How does a small helical protein grip a patch of loops and strands where greasy side chains lie among acidic ones? It must cover the former without stripping the latter of water and leaving them unpartnered. Here a 68-residue minibinder faces that problem on the toxin component of a Bacteroidota toxin-antitoxin system.

Target sequence: MKVLILEVKTAQSVKALIRRRMLSELPSHLQNWDFNFAKKSKEKGKSAYVLVKEDSPSILEGCIIFSIHEVLGPFLDLLEVAPHNKGKAGKYKRISGCLIAYACGLSFERGENEDKGILTFKAMGKEKDSHTKLEDYYRRKYGAMMNPLGFMEIYPDPSRNLLEEYLFRNEN

Starting binder: MSEIKRWFKNFIDELKKAVKAGVYKDYINQPPGAAQRFKNLIDNLKKQLAKLPDDELKKLIEKIVGKL

This is the structural model for those sequences.
């Protein structure tokens, strides 16, 4: 999937790709990632996808793991941007938006019945207070809502809006 | 029924009462279909409760609602 991310230093759009991971490509704590994608991707039913720039395809800019959960349906197991993209000093932006939108697309493709087009995930921060801030961010940015089981959900209409904003508009 | 399965069933019943009483009013009223989604989540949880050994049920609970 071709997408556009934002280079902060130049305020310019940069051509990128979201694709299935290649063998031995996934990051771990050894590359200062907060999640061990290499380990998590080995679990049954887990699919891993990466975002890379077209001109630097060996450098991971972000990563997700997606699955069909037995209770929740289409599920975003992990989402992380590369360490160099985190915080105020981050090199590239819009990576999370592109990856979340891509996962919403997977929900439309792989979701079944009433779960089709709903994306479920858990907002995870380092500290207890950061969980609430991250939940509020997902509500405002991505139209997510908390369900009674403590998981966030993006419903089909917000999911379509994310596809338009991050996947289809960025093709140009 | 194991103690873990009985606890989880009681937890689900309390969630249903809370939703029906409007404790999750924002969720039920938005987005459209949220009440039906919640019912389906509860039905899926009940199906898993009936089928899983205690060890696998504990893993499911920990994954969804955190550690007991």
């Amino acid at each position: 999937m071709k997408v556009l991310i934002l280079e902060v230093k130049t305020a310019q759009s940069v051509k990128a790709l979201i694709r299935r991971r290649m063998l031995s490509e996934l990051p771990s704590h050894l590359q200062n990632w907060d999640f061990n994608f290499a380990k998590k991707s080995k679990e049954k039913g887990k699919s891993a996808y990466v975002l890379v720039k077209e001109d630097s395809p060996s450098i991971l800019e972000g990563c997700i793991i997606f699955s069909i959960h037995e209770v929740l349906g289409p599920f975003l197991d992990l989402l992380e941007v590369a360490p160099h993209n985190k915080g105020k000093a981050g090199k590239y932006k819009r990576i999370s938006g592109c990856l979340i939108a891509y996962a919403c697309g997977l929900s439309f493709e792989r979701g079944e019945n009433e779960d089709k087009g709903i994306l479920t995930f858990k907002a995870m921060g380092k500290e207890k207070d950061s969980h609430t801030k991250l939940e509020d961010y997902y509500r405002r940015k991505y139209g997510a809502m908390m369900n009674p089981l403590g998981f966030m959900e993006i419903y089909p209409d917000p999911s379509r809006n994310l596809l338009e904003e991050y996947l289809f508009r960025n093709e140009n | 029924m194991s103690e873990i399965k009985r606890w989880f069933k009681n937890f689900i019943d309390e969630l249903k009462k809370a939703v029906k009483a409007g404790v999750y009013k924002d969720y039920i009223n938005q987005p459209p279909g949220a009440a039906q989604r919640f019912k389906n989540l509860i039905d899926n949880l009940k199906k898993q409760l009936a089928k899983l050994p205690d060890d696998e049920l504990k893993k499911l609970i920990e994954k969804i609602v955190g550690k007991l």

Nothing here is measured; all structures and effects on binding come from computation. Each round alters the template, the best design so far, and is compared with it. Substitutions are always in the binder.

## Round 1

Problem: The starting binder has no reliable pose on the target, so its contacts are unknown. Would it bind better or worse after A34D in helix 3 and K63L in helix 4?

Solution: Worse, the prediction says. The variant has no clear pose either, so contacts cannot explain why.

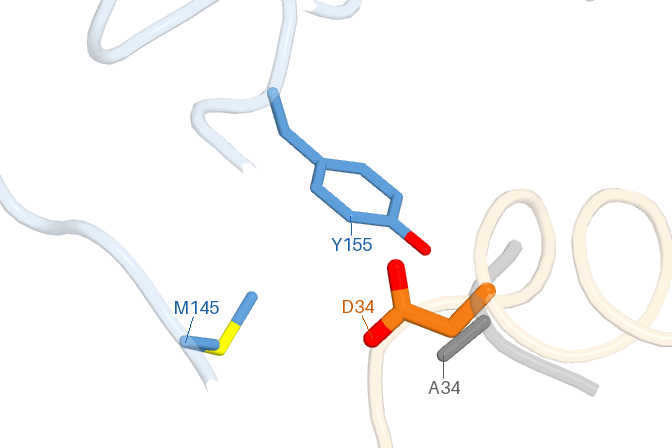
A34D near target M145 and Y155, with the old side chain gray, the new one orange and target residues blue. These views use one predicted model apiece and draw its polar contacts as dashes; the description keeps to bonds found in a majority of the models.

## Round 2

Problem: Is Q30D in helix 2, together with N44I and L45E in helix 3, deleterious to binding?

Solution: Yes, it is predicted to be deleterious. The pose remains uncertain, though trading leucine for a charge may disturb packing between the binder's helices.

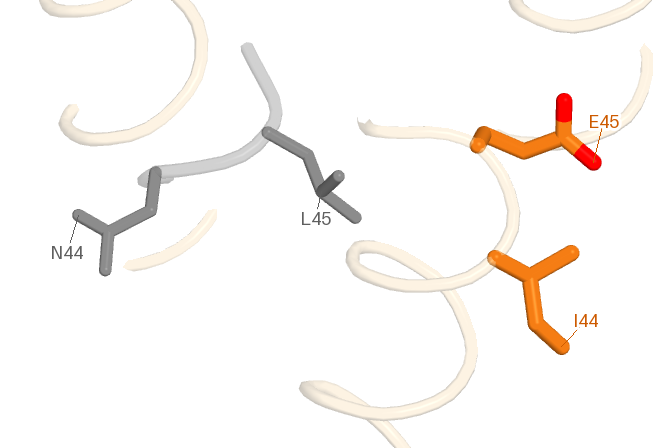
N44I and L45E, with the old binder laid onto the new pose and no target residue close enough to draw.

## Round 3

Problem: Can you tell whether binding gets worse or better with D26I in helix 2 and R37K in helix 3?

Solution: Worse, most likely, going by the model. No dependable pose emerges to suggest a cause, and the starting binder remains the template.

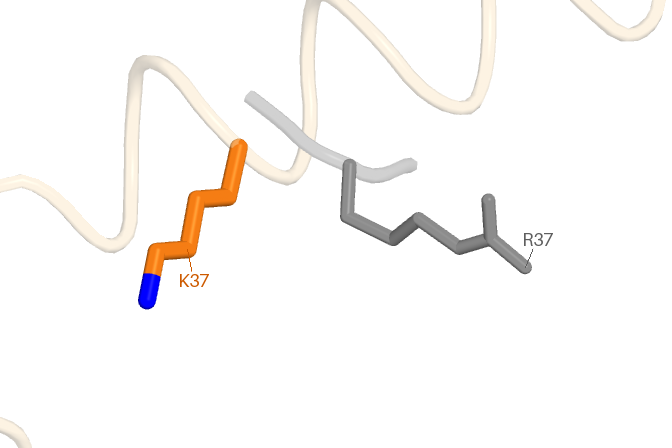
R37K, with the old binder overlaid on the new pose and no target residue within drawing range.

## Round 4

Problem: What consequence do L15F in helix 1, L45M in helix 3 and K63S in helix 4 have for binding?

Solution: Predicted binding becomes stronger, and a definite pose appears. Binder M45 rests against target V71, binder F15 grazes target P148, and S63 makes no lasting contact. Better hydrophobic fit is plausible, but no substitution can be credited alone. All three enter the template.

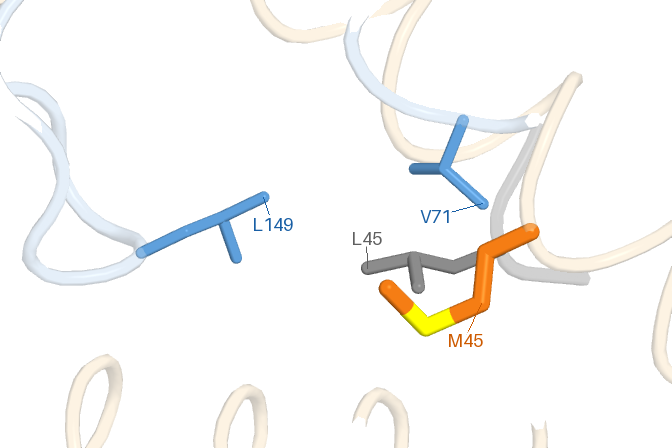
L45M beside target V71 and L149.

## Round 5

Problem: Binder F15 and A34 only brush target P148 and Y155, respectively. Binder N44 lies against target V71 and hydrogen-bonds to its backbone. Would binding be better or worse after F15Y, A34V and N44I?

Solution: Far worse in the model, which can no longer place the binder. Isoleucine's side chain cannot form that hydrogen bond, which may be part of the cost.

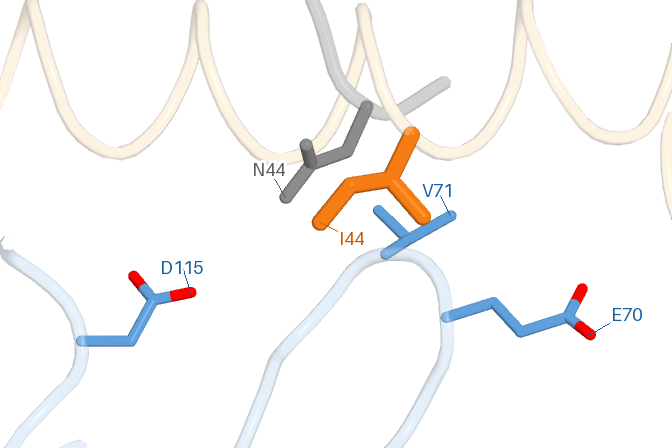
N44I near target E70, V71 and D115, with the variant laid onto the template's pose.

## Round 6

Problem: Binder P31, in a loop, touches target M145 and Y155. In helix 3, M45 meets target V71 and Q48 meets target E70. Is the combination of P31I, M45W and Q48K deleterious?

Solution: Yes, computed binding suffers and the pose becomes uncertain. Tryptophan may be too bulky beside V71, though its effect is not isolated.

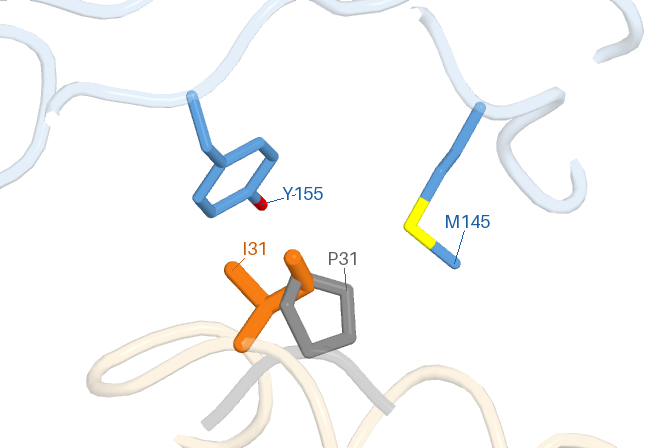
P31I beside target M145 and Y155.

## Round 7

Problem: In helix 1, binder W7 contacts target H69, L72 and F151, with a hydrogen bond to H69, while binder E14 touches target L149. Does binding get worse or better with W7L and E14H?

Solution: Most likely neither; the prediction is similar, and the template stays. L7 meets target V71 and F151, and H14 meets target P148. These contacts may offset losses elsewhere: binder Y24 leaves target P148, and binder Y27 loses its hydrogen bonds to target E153 and Y155.

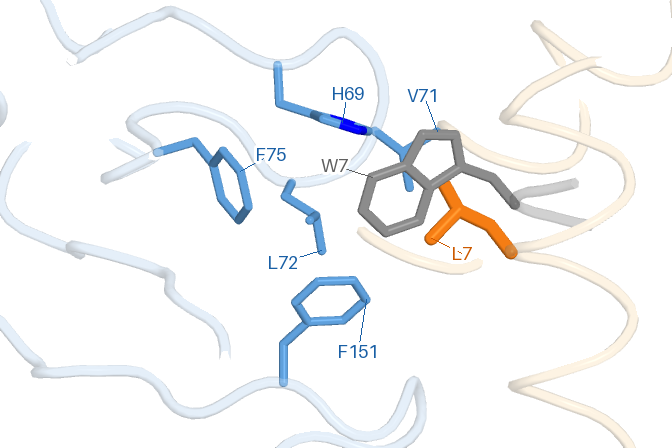
W7L among target H69, V71, L72, F75 and F151.

## Round 8

Problem: Binder E14, N44 and Q48 contact target L149, V71 and E70, respectively. What consequence do E14D, N44E and Q48S have?

Solution: Modelled binding becomes much weaker, with no settled pose. One suspect is E44, which cannot donate a side-chain hydrogen bond and brings negative charge toward acidic target loops.

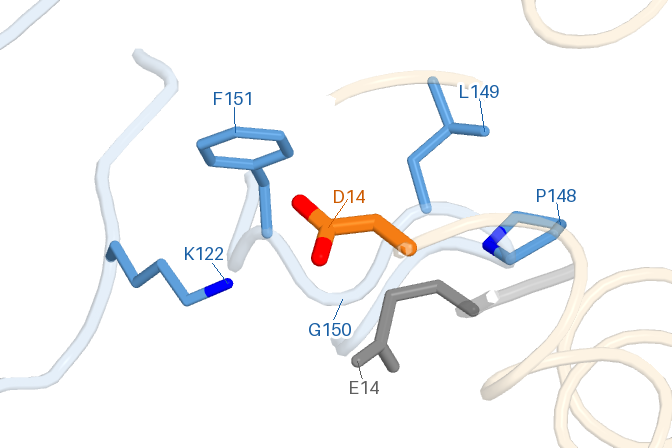
E14D near target K122, P148, L149, G150 and F151.

## Round 9

Problem: Binder E14 leans on target L149, and binder N44 bonds to the backbone of target V71. Would the binder bind better or worse after E14F and N44R?

Solution: Neither; binding is expected to be similar. F14 spreads over target M146, P148, L149 and G150. R44 keeps both the bond and the packing with V71, adding salt bridges to target E114 and D115. Binder R37 stops packing against target E153, which may offset the gains. The template is unchanged.

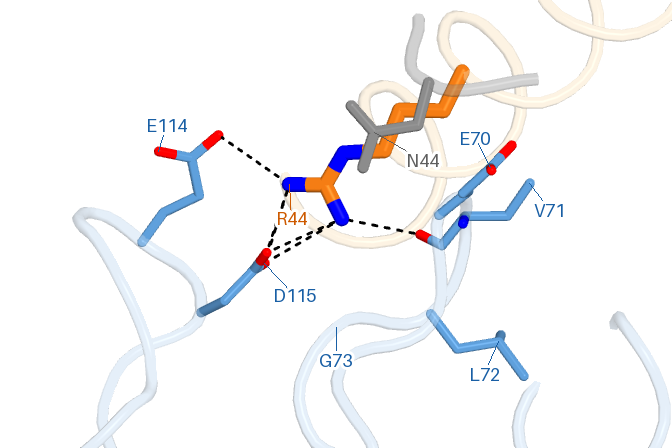
N44R among target E70, V71, L72, G73, E114 and D115.

## Round 10

Problem: In helix 3, binder F38 rests on target P148, and binder N44 holds target V71. Is F38Y with N44F deleterious to binding?

Solution: Yes, by prediction, and the pose is unresolved. Phenylalanine at 44 gives up the hydrogen bond, while the hydroxyl at 38 may be costly to bury; either could be responsible.

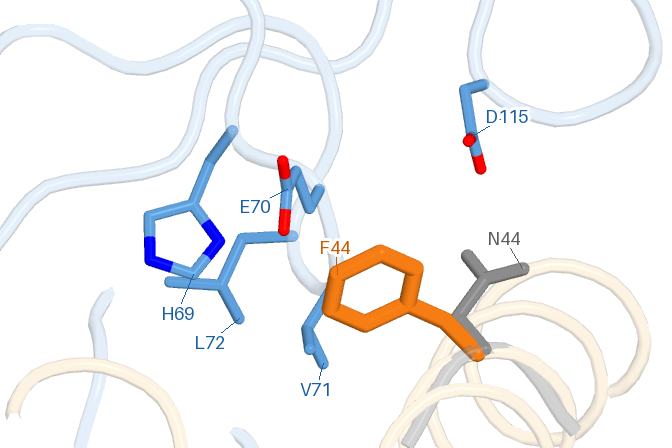
N44F near target H69, E70, V71, L72 and D115, with the variant overlaid on the template's pose.

## Round 11

Problem: Binder F11, in helix 1, covers target L149, and binder Q48 touches target E70. Can you tell whether binding gets worse or better with F11L and Q48Y?

Solution: Worse, most likely, with no trustworthy pose computed. Leucine may cover L149 less well than a flat ring, although Y48 could also contribute.

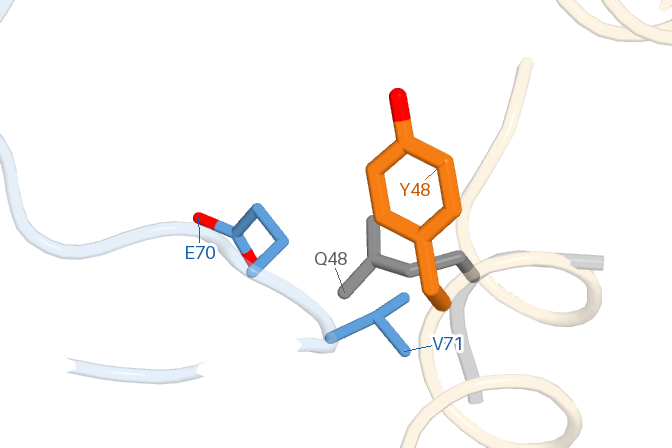
Q48Y beside target E70 and V71.

## Round 12

Problem: Binder Y27, in helix 2, lies across target M146, N147 and P148 and hydrogen-bonds to target E153 and Y155. What consequence does Y27F have?

Solution: Predicted binding becomes weaker, and the pose loses definition. Only a hydroxyl has been removed, so its hydrogen bonds probably help anchor the ring in this template.

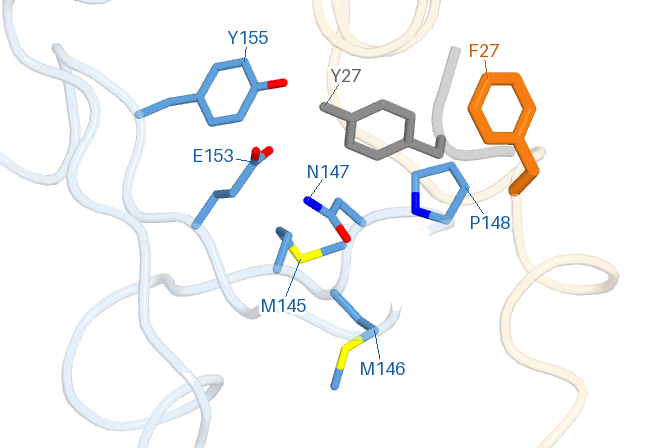
Y27F among target M145, M146, N147, P148, E153 and Y155.

## Round 13

Problem: Binder P31 sits against target M145 and Y155, and binder A34 just reaches Y155. Would binding be better or worse after P31N and A34P?

Solution: Worse, apparently, and the model finds no firm placement. Proline has no backbone amide hydrogen and restricts the chain, so it may distort the start of helix 3.

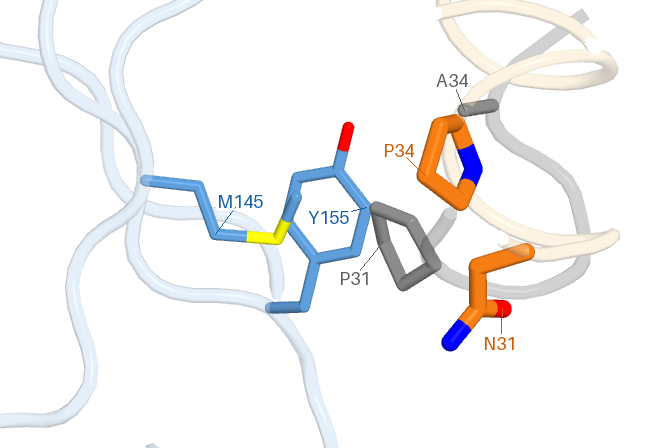
P31N and A34P beside target M145 and Y155.

## Round 14

Problem: Binder F11 touches target L149, while binder L41 in helix 3 touches both L149 and target L72. Is F11H with L41F deleterious?

Solution: Yes, severely so in the prediction, leaving no reliable pose. A polar ring at 11 and extra bulk at 41 could each spoil the hydrophobic fit around L149.

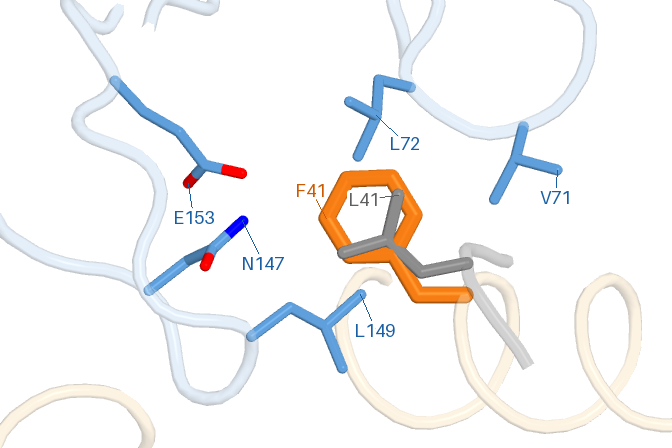
L41F among target V71, L72, N147, L149 and E153.

## Round 15

Problem: Binder W7 engages target H69, L72 and F151, and binder N44 engages target V71. Does binding get worse or better with W7M and N44Y?

Solution: Far worse, the model suggests, and the pose is unclear. Since round 7 tolerates losing the tryptophan, suspicion falls more on the rigid ring at 44.

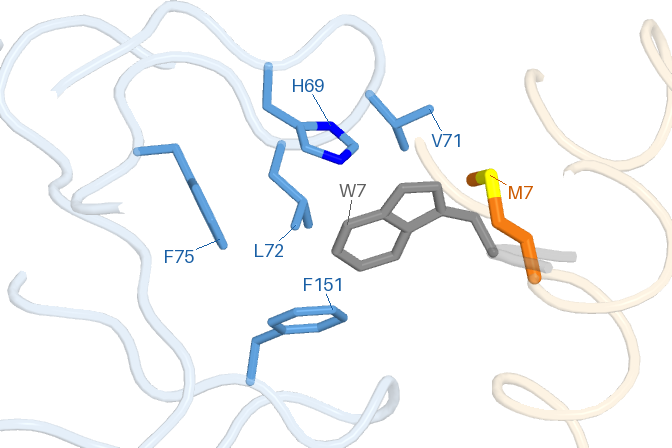
W7M among target H69, V71, L72, F75 and F151.

## Round 16

Problem: Binder F11 covers target L149, and binder N44 bonds to target V71. What consequence do F11Y and N44H have?

Solution: Computed binding becomes much weaker, without a clear pose. Histidine can donate a hydrogen bond, but perhaps not at the required angle, and the hydroxyl at 11 may suit its greasy surroundings poorly.

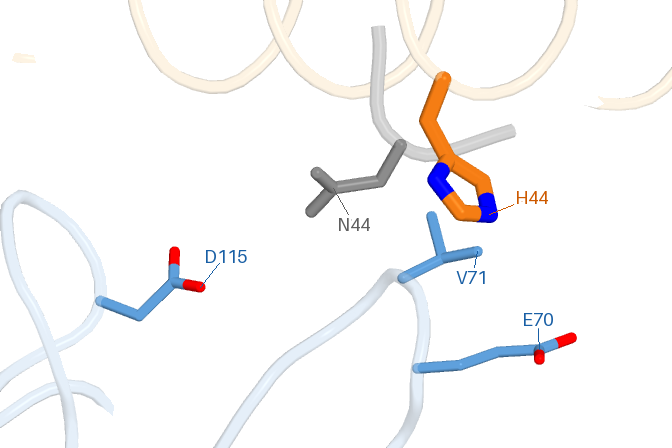
N44H near target E70, V71 and D115.

## Round 17

Problem: Binder N10, in helix 1, skims target F151, and binder Q48 rests against target E70. Would the binder bind better or worse after N10S and Q48V?

Solution: Neither; predicted binding is similar, so the template stands. S10 has no persistent contact, and V48 still meets E70. Neither original amide seems essential.

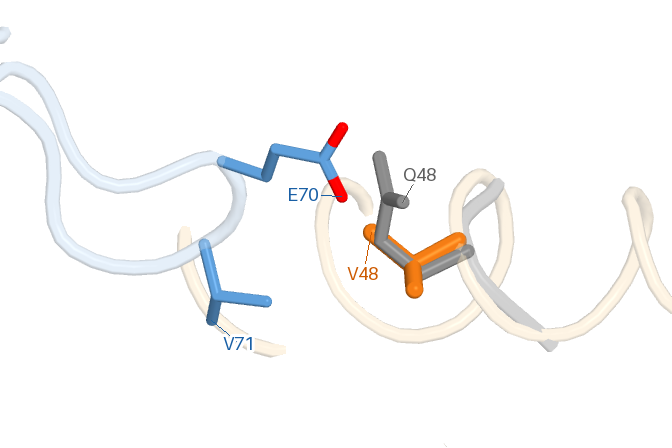
Q48V beside target E70 and V71.

## Round 18

Problem: Binder K16, in helix 1, makes no consistent contact with the target. Is K16E deleterious to binding?

Solution: No; it is predicted to be highly advantageous, and it joins the template. E16 makes no steady contact either, but the pose shifts. Binder F15 settles onto target P148 and L149, binder L41 gains target V71, and binder W7 stops packing against target H69, L72 and F151. The effect looks indirect, perhaps through reduced repulsion within this lysine-rich binder.

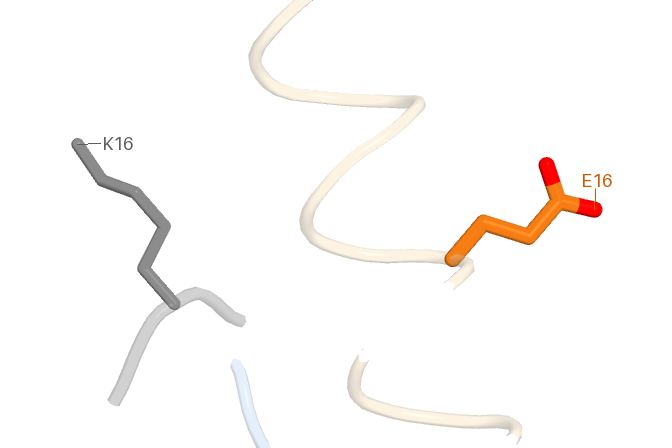
K16E, with the old binder laid onto the new pose and no target residue near enough to draw.

## Round 19

Problem: Binder P31 contacts target M145 and Y155, and binder F38 now contacts target N147 and P148. Can you tell whether binding gets worse or better with P31E and F38V?

Solution: Better, most likely, according to the model, and both are kept. E31 retains the proline's partners, V38 only grazes P148, and binder Y27 gains packing against target M145, M146 and N147. The smaller valine may let Y27 settle in, but the two substitutions are not tested separately.

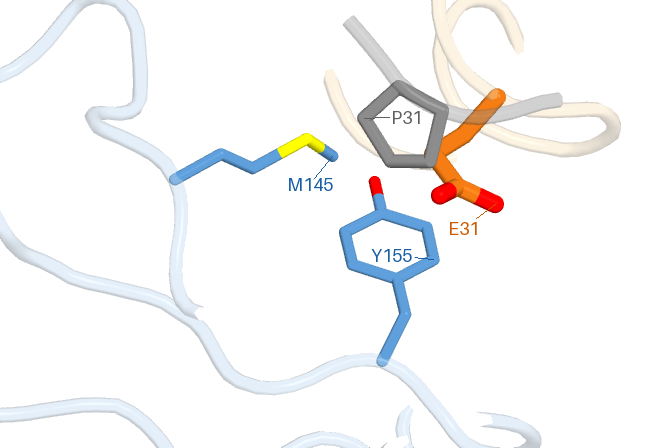
P31E beside target M145 and Y155.

## What this target wants

The overall best design carries L15F, K16E, P31E, F38V, L45M and K63S. It has a confidently modelled interface and is predicted to bind far better than the start.

Its sequence: MSEIKRWFKNFIDEFEKAVKAGVYKDYINQEPGAAQRVKNLIDNMKKQLAKLPDDELKKLIESIVGKL

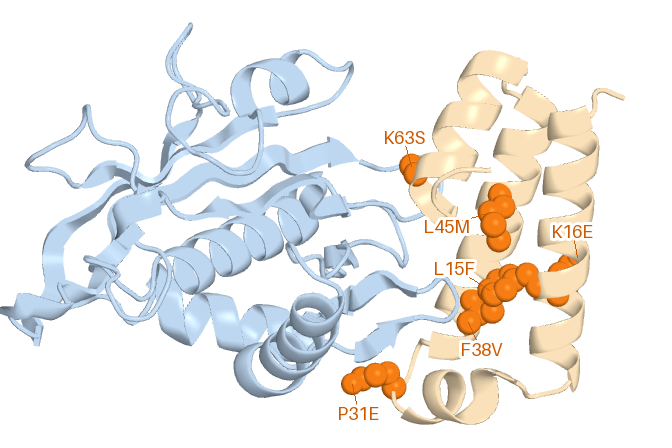
The whole final complex, with the target pale blue, the binder pale orange and side chains that differ from the start as orange spheres.

The predictions favor hydrophobic cover for two target loops. Binder F11, F15 and Y24 cover target P148 and L149 between them, binder M45, L60 and I64 gather around target V71, and binder L41 bridges the two loops.

They also favor well-placed polar groups. Binder Y27 needs its hydroxyl to bond to target E153 and Y155. Binder position 44 suits a donor that reaches the backbone of target V71, either asparagine or, alongside E14F, arginine. Binder R37 forms salt bridges with target D115 and E153 and hydrogen-bonds to target T120 and the L72 backbone, while binder S63 bonds to target H69. Away from the interface, glutamate is strongly preferred to lysine at binder position 16.

Within the binder, the predictions disfavor Y27F most directly. With less certainty, because these substitutions come with others, they also argue against replacing F11, enlarging L41 or M45, and putting a ring, an acid or isoleucine at 44.